The target was a type I restriction modification DNA specificity domain-containing protein from Opitutae.

Target sequence: MAGRYKAYPEYKDSEVGWLGAIPSLWRVTALKRLCCLRTGLTPPTSNQSHYSDEETDFPWFRPEDLTEELKDSRASKYLTEAGWSMMRPVPSDSVLICCIGTIGKAGYVSCEAVTNQQITAATFRENSRYYFYVVLAARSELNESATGNVLKILNSERLGGVYFPIPPLPEQKQIARFLDHETGKIDVRDWEPAEKGEE

Starting nanobody sequence: QVQLVETGGGLVQAGGSLRLSCATSGFTFDNYIFGWYRQAPGKERELVASIVDEDFAAYADSVKGRFTISRDNAKNTISLEMNSLKPDDTAVYYCNIMSAADPRLQNWGQGTQVTVSS

The two are predicted to dock like this:
């Protein structure tokens, strides 16, 4: 059934520089329309009762914890329930994006999490695993959208204004599943459907 | 009321060292980005060092390896250790805070003069 997995019949200029041409059926929109964005914070360090020396159910992420090579990032620091109660957690299946300093460094979490102020969490309405790979592919664009030369900052307004592709949801799932198995060497902008019927 | 007060400026010979300090009050310390800016006569104000938390600081190329920024959250102070000073480091140095949540929200100290003689 090789013919059933043909590439898209038509492509269009997305009019978005970092995306180039995309399949005609795909849409594009600003990131802020695809997800909720939430920037973290640091609980007052003068009150160590917020912080735990041991692993708890209250992971607190910093940019050093983010990894693109593992399926999930893991926190190296944890909060107490008291520290956690000061925070606004993001749900499981969120994408954590460094927006102060190392712009575009990203990680995926499969747990409820909070972050420090350098990280903005994106919780997507559709396939978050697919959009994690899109964030990785967007790194150069995120850096170009950042401001500053000594310290780079990508504030939530600028981050939310970056345009992202919207494939149909089944394709999002297929691309994410494929990239999870192929170690992420394939740019989502260049991905072509090769296998249909795998749902 | 947010207040920033710089101290530690002065005259020093080239190759010397100074430590600037910025005392802060009127806000919660942990979620601000702190910076030291400088402005030489006839030049625009430039950021020379910035610190986000105890584990992340960034420096202008002209001061890397010579300047060290640090923050002491218990004392509500930001410091700039300046070593191997050069005449080109002569400027008024300003402490700055910036909200991580809204970078447009900033406050400035009044500045402290650093003069490096050849």
């Amino acid at each position: 059934m090789a013919g059933r997995y043909k590439a898209y019949p038509e492509y269009k200029d997305s009019e978005v520089g970092w995306l180039g041409a995309i399949p005609s059926l795909w849409r594009v929109t600003a990131l802020k329309r695809l997800c909720c964005l939430r920037t973290g914070l640091t609980p007052p360090t003068s009150n160590q009762s917020h912080y735990s020396d041991e692993e708890t159910d209250f992971p607190w992420f910093r940019p050093e914890d983010l990894t693109e090579e593992l399926k999930d990032s893991r926190a190296s620091k944890y909060l107490t329930e008291a520290g956690w109660s000061m925070m606004r957690p993001v749900p499981s299946d969120s994408v954590l994006i460094c927006c102060i300093g190392t712009i575009g460094k990203a990680g995926y979490v499969s747990c409820e999490a909070v972050t420090n102020q350098q990280i903005t969490a994106a919780t997507f309405r559709e396939n978050s695993r697919y959009y994690f790979y899109v964030v990785l592919a967007a790194r150069s664009e995120l850096n170009e959208s950042a401001t500053g030369n000594v310290l780079k900052i990508l504030n939530s307004e600028r981050l939310g204004g970056v345009y992202f592709p919207i494939p149909p949801l089944p394709e999002q799932k297929q691309i994410a599943r494929f990239l999870d198995h192929e170690t992420g060497k394939i740019d989502v902008r260049d991905w072509e459907p090769a296998e249909k019927g795998e749902e | 009321q947010v207040q920033l007060v710089e101290t530690g400026g002065g005259l020093v010979q080239a190759g010397g060292s100074l430590r600037l300090s910025c005392a802060t009050s009127g806000f919660t310390f942990d979620n601000y980005i702190f910076g030291w800016y400088r402005q030489a006569p006839g030049k625009e104000r430039e950021l020379v060092a910035s610190i986000v938390d105890e584990d992340f600081a960034a420096y202008a190329d002209s001061v890397k390896g010579r300047f060290t920024i640090s923050r002491d959250n218990a004392k509500n102070t930001i410091s700039l250790e300046m070593n191997s000073l050069k005449p080109d480091d002569t400027a008024v140095y300003y402490c700055n805070i910036m909200s991580a949540a809204d970078p447009r929200l900033q406050n400035w100290g009044q500045g402290t003069q650093v003069t490096v003689s050849s």

All structures and binding outcomes described here were computed, not measured.

A101Q, in CDR3, was predicted to bind more tightly than the starting design. Ala101 had made no stable contact, whereas Gln101 hydrogen-bonded to the backbone of target Gly40. The longer side chain probably brought an amide within reach of a loop that alanine could not engage. This variant became the current lead.

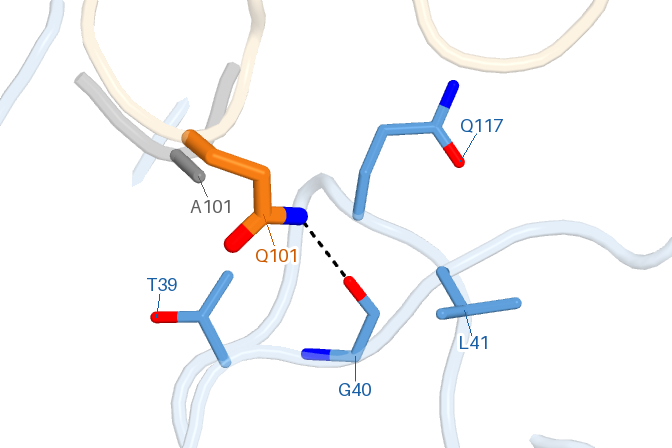
A101Q beside target Thr39, Gly40, Leu41 and Gln117, with the old side chain gray, the new one orange and target residues blue. In every panel, a dashed line is a polar contact in that particular model; some don't hold up in repeat predictions, and the text doesn't count them.

A58E, in CDR2, was expected to hurt binding and was not kept. Glu58 lay against target Val150 as alanine had, but a carboxylate probably suited this nonpolar neighbor poorly. Binder Gln101 also lost its bond to target Gly40, although binder Asp53 gained a salt bridge with target Arg62.

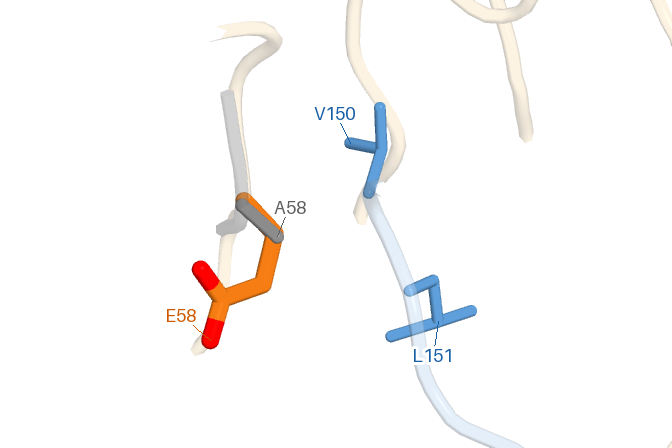
A58E beside target Val150 and Leu151.

The CDR3 replacement M98R left predicted binding about the same, so the current lead stood. Met98 had packed against target Ile153, which Arg98 only grazed, suggesting that this hydrophobic contact contributed little.

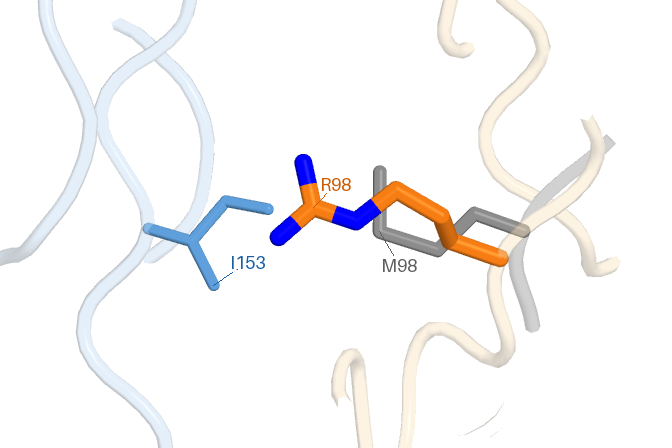
M98R beside target Ile153.

F34K/V52L/A58V/R104G was predicted to bind more tightly and became the current lead. In CDR2, Leu52 kept valine's contact with target Gln118 and exchanged target Leu151 for Gln117. Val58 reached both Val150 and Leu151 of the target, where alanine had met only Val150. Binder Leu47, in the framework, also gained contact with target Leu151 as binder Ser50 lost it, and binder Phe56 added target Ile100 and Gln118. Positions 34 in CDR1 and 104 in CDR3 had no stable target contact before or after. Fuller nonpolar packing was a plausible cause, but no replacement was isolated.

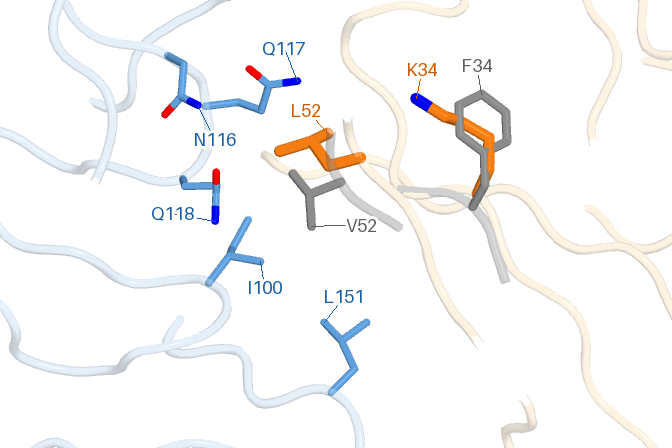
V52L and F34K, shown with target Ile100, Asn116, Gln117, Gln118 and Leu151.

I33A/E54Q/F56G/V58Y was predicted to bind far more weakly and was set aside. Ile33 in CDR1 had packed against target Ile100 and Leu151, while Ala33 only brushed the latter. In CDR2, Gly56 gave up the phenyl ring's contacts with target Ile100, Gly101, Gln118 and Leu151. The binder shifted, and its Asp55 lost a salt bridge with target Arg62. Tyr58 still met target Val150 and Leu151, and Gln54 gained hydrogen bonds to target Asn116 and Gln117, but these apparently could not offset the lost hydrophobic surface.

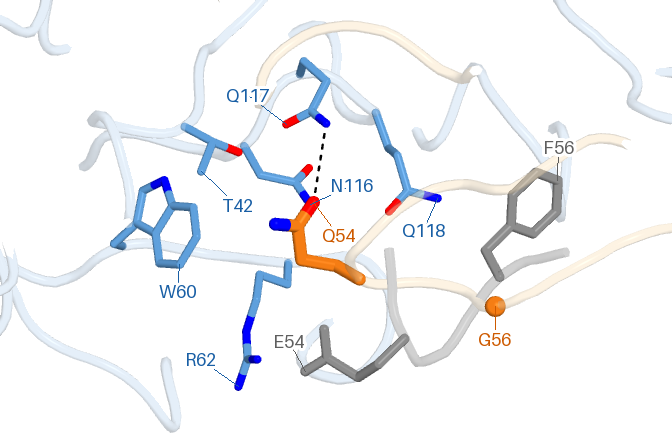
E54Q and F56G near target Arg62, Asn116, Gln117 and Gln118, with the old binder laid onto the new pose.

Weaker binding was predicted for L52V/V58A/Q101G/Q106E, which was dropped. Val52 regained contact with target Leu151 and met Ile100, but binder Ala58 and Leu47 no longer reached Leu151, and binder Phe56 lost target Ile100 and Gln118. Gly101 lacked the bond to target Gly40, while position 106 in CDR3 stayed out of contact. The result was consistent with undoing earlier gains, though it did not separate them.

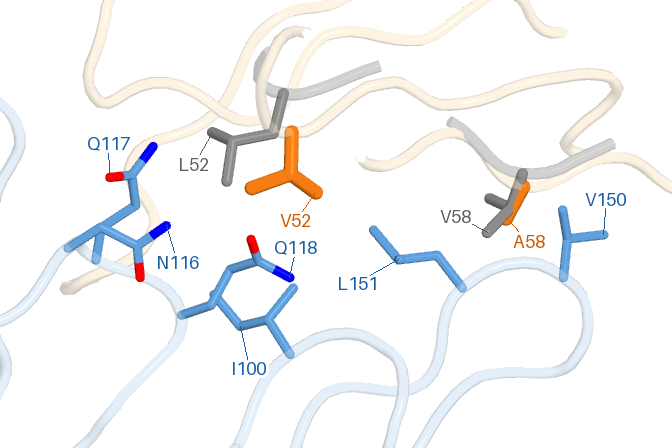
L52V and V58A near target Ile100, Gln117, Gln118, Val150 and Leu151.

I33L/S50R/L52R/P103S was expected to hurt binding greatly and was discarded. The variant could not be placed reliably on the target, so its contacts were unknown. In the current lead, Ile33 and Ser50 lay by target Leu151, Leu52 against target Gln117 and Gln118, and Pro103 of CDR3 against target Ile153. Long, charged arginines may have been hard to accommodate so close to this nonpolar patch.

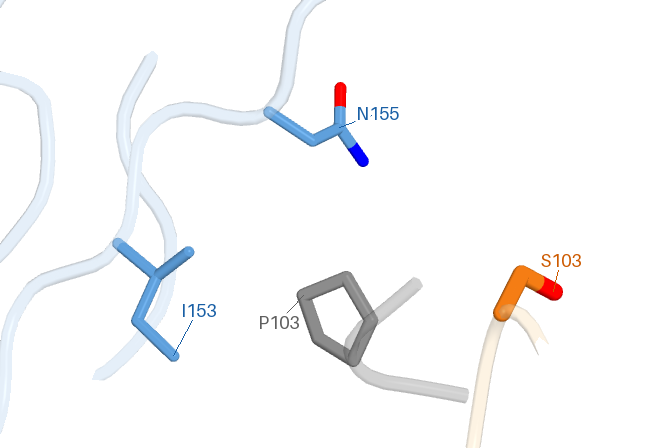
P103S near target Ile153 and Asn155, with the variant laid onto the earlier design's pose.

For D30T/F56H/V58P/Y59I, predicted binding was far weaker, and the current lead was retained. No dependable binding geometry emerged. Asp30 in CDR1 had packed along target Thr42, Pro44 and Thr45, hydrogen-bonding to the backbone and side chain of Thr45, an arrangement that threonine might not reproduce. In CDR2, histidine made a hydrophobic contact position more polar, and proline may have distorted the backbone. Binder Tyr59 had only grazed target Val150.

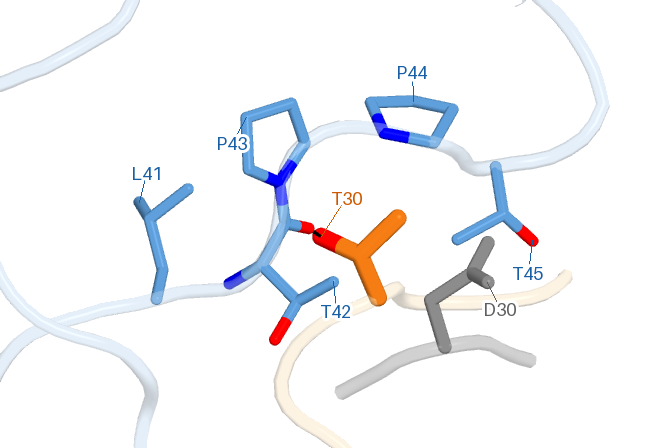
D30T beside target Leu41, Thr42, Pro43, Pro44 and Thr45.

D53S, in CDR2, was predicted to bind more weakly and was not adopted. Asp53 had made only marginal contact with target Asn116, and Ser53 made no stable contact. So small a difference did not readily explain the result.

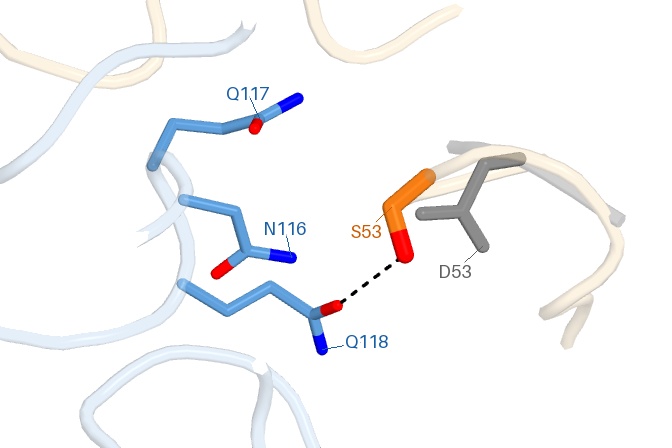
D53S beside target Asn116, Gln117 and Gln118.

D30R/L52T/E54D/Q101A was expected to hurt binding severely and was rejected. Arg30 touched target Pro44 but made none of aspartate's hydrogen bonds to target Thr45 and Gln117. Thr52 scarcely reached Gln117, Ala101 lost the bond to target Gly40, and the salt bridge from binder Asp55 to target Arg62 disappeared. Asp54 gained packing against target Trp60 and hydrogen bonds to Asn116 and Gln117, apparently too little to compensate. Disruption along the target's Gly40 to Thr45 loop probably contributed.

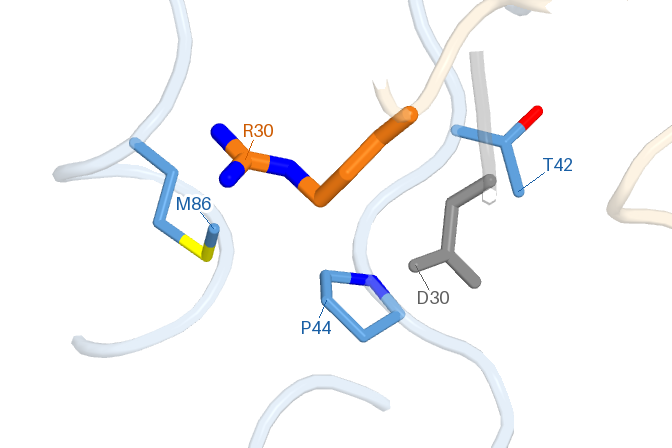
D30R near target Thr42, Pro44 and Met86, with the old binder laid onto the new pose.

N31H/D55R/V58I/A100S was predicted to bind far more weakly and was not carried forward. Its position on the target was uncertain. Previously, Asn31 in CDR1 had hydrogen-bonded to the backbone of target Thr42, Val58 had covered target Val150 and Leu151, and Ala100 in CDR3 had rested on target Gln117. The charge reversal at position 55 could have turned attraction to target Arg62 into repulsion, although the other replacements may also have mattered.

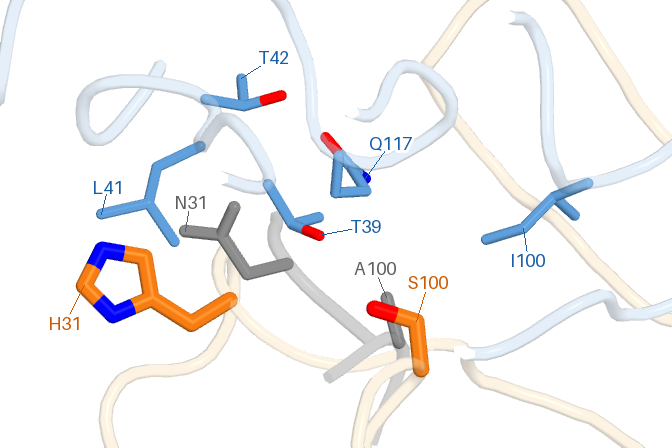
N31H and A100S near target Thr39, Leu41, Thr42, Ile100 and Gln117.

F56D was expected to hurt binding, leaving the current lead in place. Phe56 had packed against target Ile100, Gly101, Gln118 and Leu151, whereas Asp56 only skimmed Gln118. Binder Ile33 also lost contact with target Leu151. This single replacement suggested that the largely nonpolar site suited a broad aromatic ring better than a short, charged side chain.

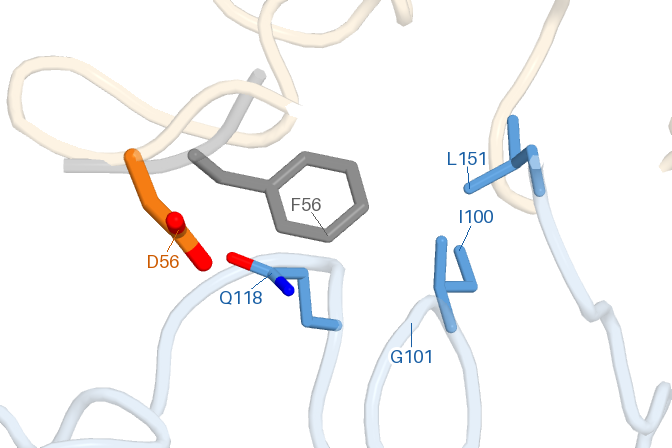
F56D beside target Ile100, Gly101, Gln118 and Leu151.

T28D, in CDR1, was expected to help binding and became the current lead. Thr28 had lightly touched target Pro44, Asp28 made no stable contact, and binder Asp30 lost its packing against Pro44. The contacts did not account for the gain.

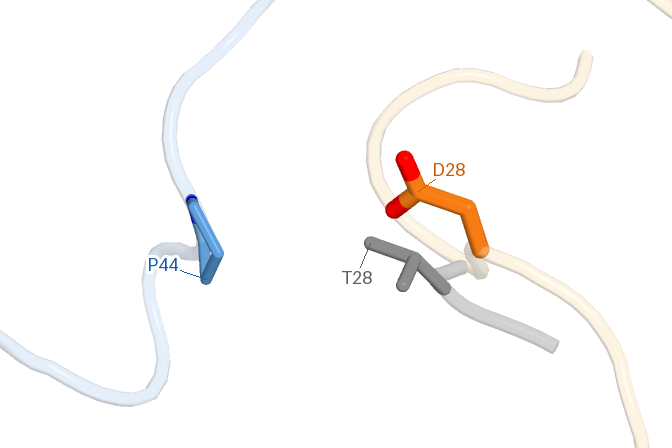
T28D beside target Pro44.

With M98Y, the binder was predicted to bind more weakly, so methionine stayed. Tyr98 packed against target Ile153 as Met98 had. However, binder Gln101 lost its bond to target Gly40, binder Ala100 moved from target Gln117 to Ile100, and binder Leu47 lost target Leu151. The rigid ring may have displaced its neighbors where flexible methionine or arginine could adapt.

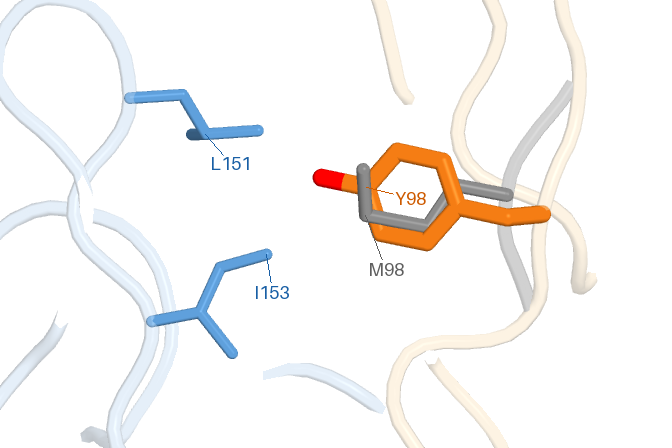
M98Y beside target Leu151 and Ile153.

N31Y/A57T/M98R/L105D was predicted to bind more tightly and was kept. Tyr31 retained asparagine's contact with target Leu41 and gave up those with Thr42, while packing against target Gln117 and bonding to it through the binder backbone. In CDR3, Ala100 moved onto target Ile100 and Ile153, Pro103 left Ile153, and Gln101 exchanged its bond to target Gly40 for one from its own backbone to target Asn155. Arg98 only grazed target Leu151 and Ile153, and positions 57 and 105 had no stable contact before or after. The new ring and rearranged CDR3 contacts were plausible contributors, but only M98R had been tried alone, with little effect in an earlier design.

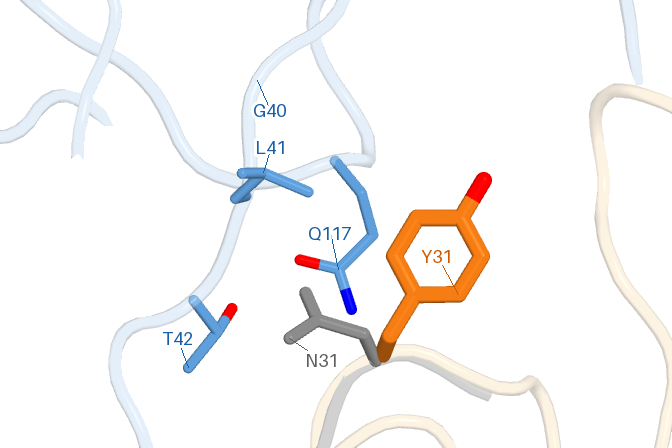
N31Y beside target Gly40, Leu41, Thr42 and Gln117.

This variant was the best overall. It carried T28D/N31Y/F34K/V52L/A57T/A58V/M98R/A101Q/R104G/L105D and was predicted to bind far more tightly than the starting nanobody, with a confidently modelled interface.

Final sequence: QVQLVETGGGLVQAGGSLRLSCATSGFDFDYYIKGWYRQAPGKERELVASILDEDFTVYADSVKGRFTISRDNAKNTISLEMNSLKPDDTAVYYCNIRSAQDPGDQNWGQGTQVTVSS

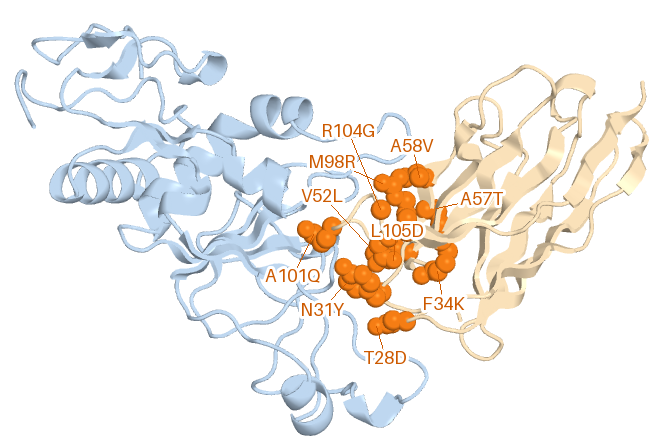
The final complex, with the target pale blue, the binder pale orange and side chains that differ from the start as orange spheres.

Overall, the predictions favored nonpolar cover for target Ile100, Val150, Leu151 and Ile153, supplied by binder Ile33, Leu47, Val58, Ala100 and the aromatic Phe56. Beside this patch, binder Leu52 and Tyr31 packed against target Gln117, with Leu52 also meeting Gln118. Polar contacts completed the interface: binder Asp30 and framework Asn73 hydrogen-bonded to target Thr45, and the acidic Asp55 paired with target Arg62 despite nearby target Glu64. Binder position 101 favored glutamine, whose amide reached target Gly40 at first and Ser156 in the final design. Aspartate was preferred at binder positions 28 and 53, for reasons the contacts left unclear.

As single replacements, the predictions disfavored acidic residues at binder positions 56 and 58, serine at 53 and tyrosine at 98. They also disfavored stripping the side chains at 33 and 56 or placing arginine at 30, 50, 52 or 55, although that evidence came only from variants with several replacements.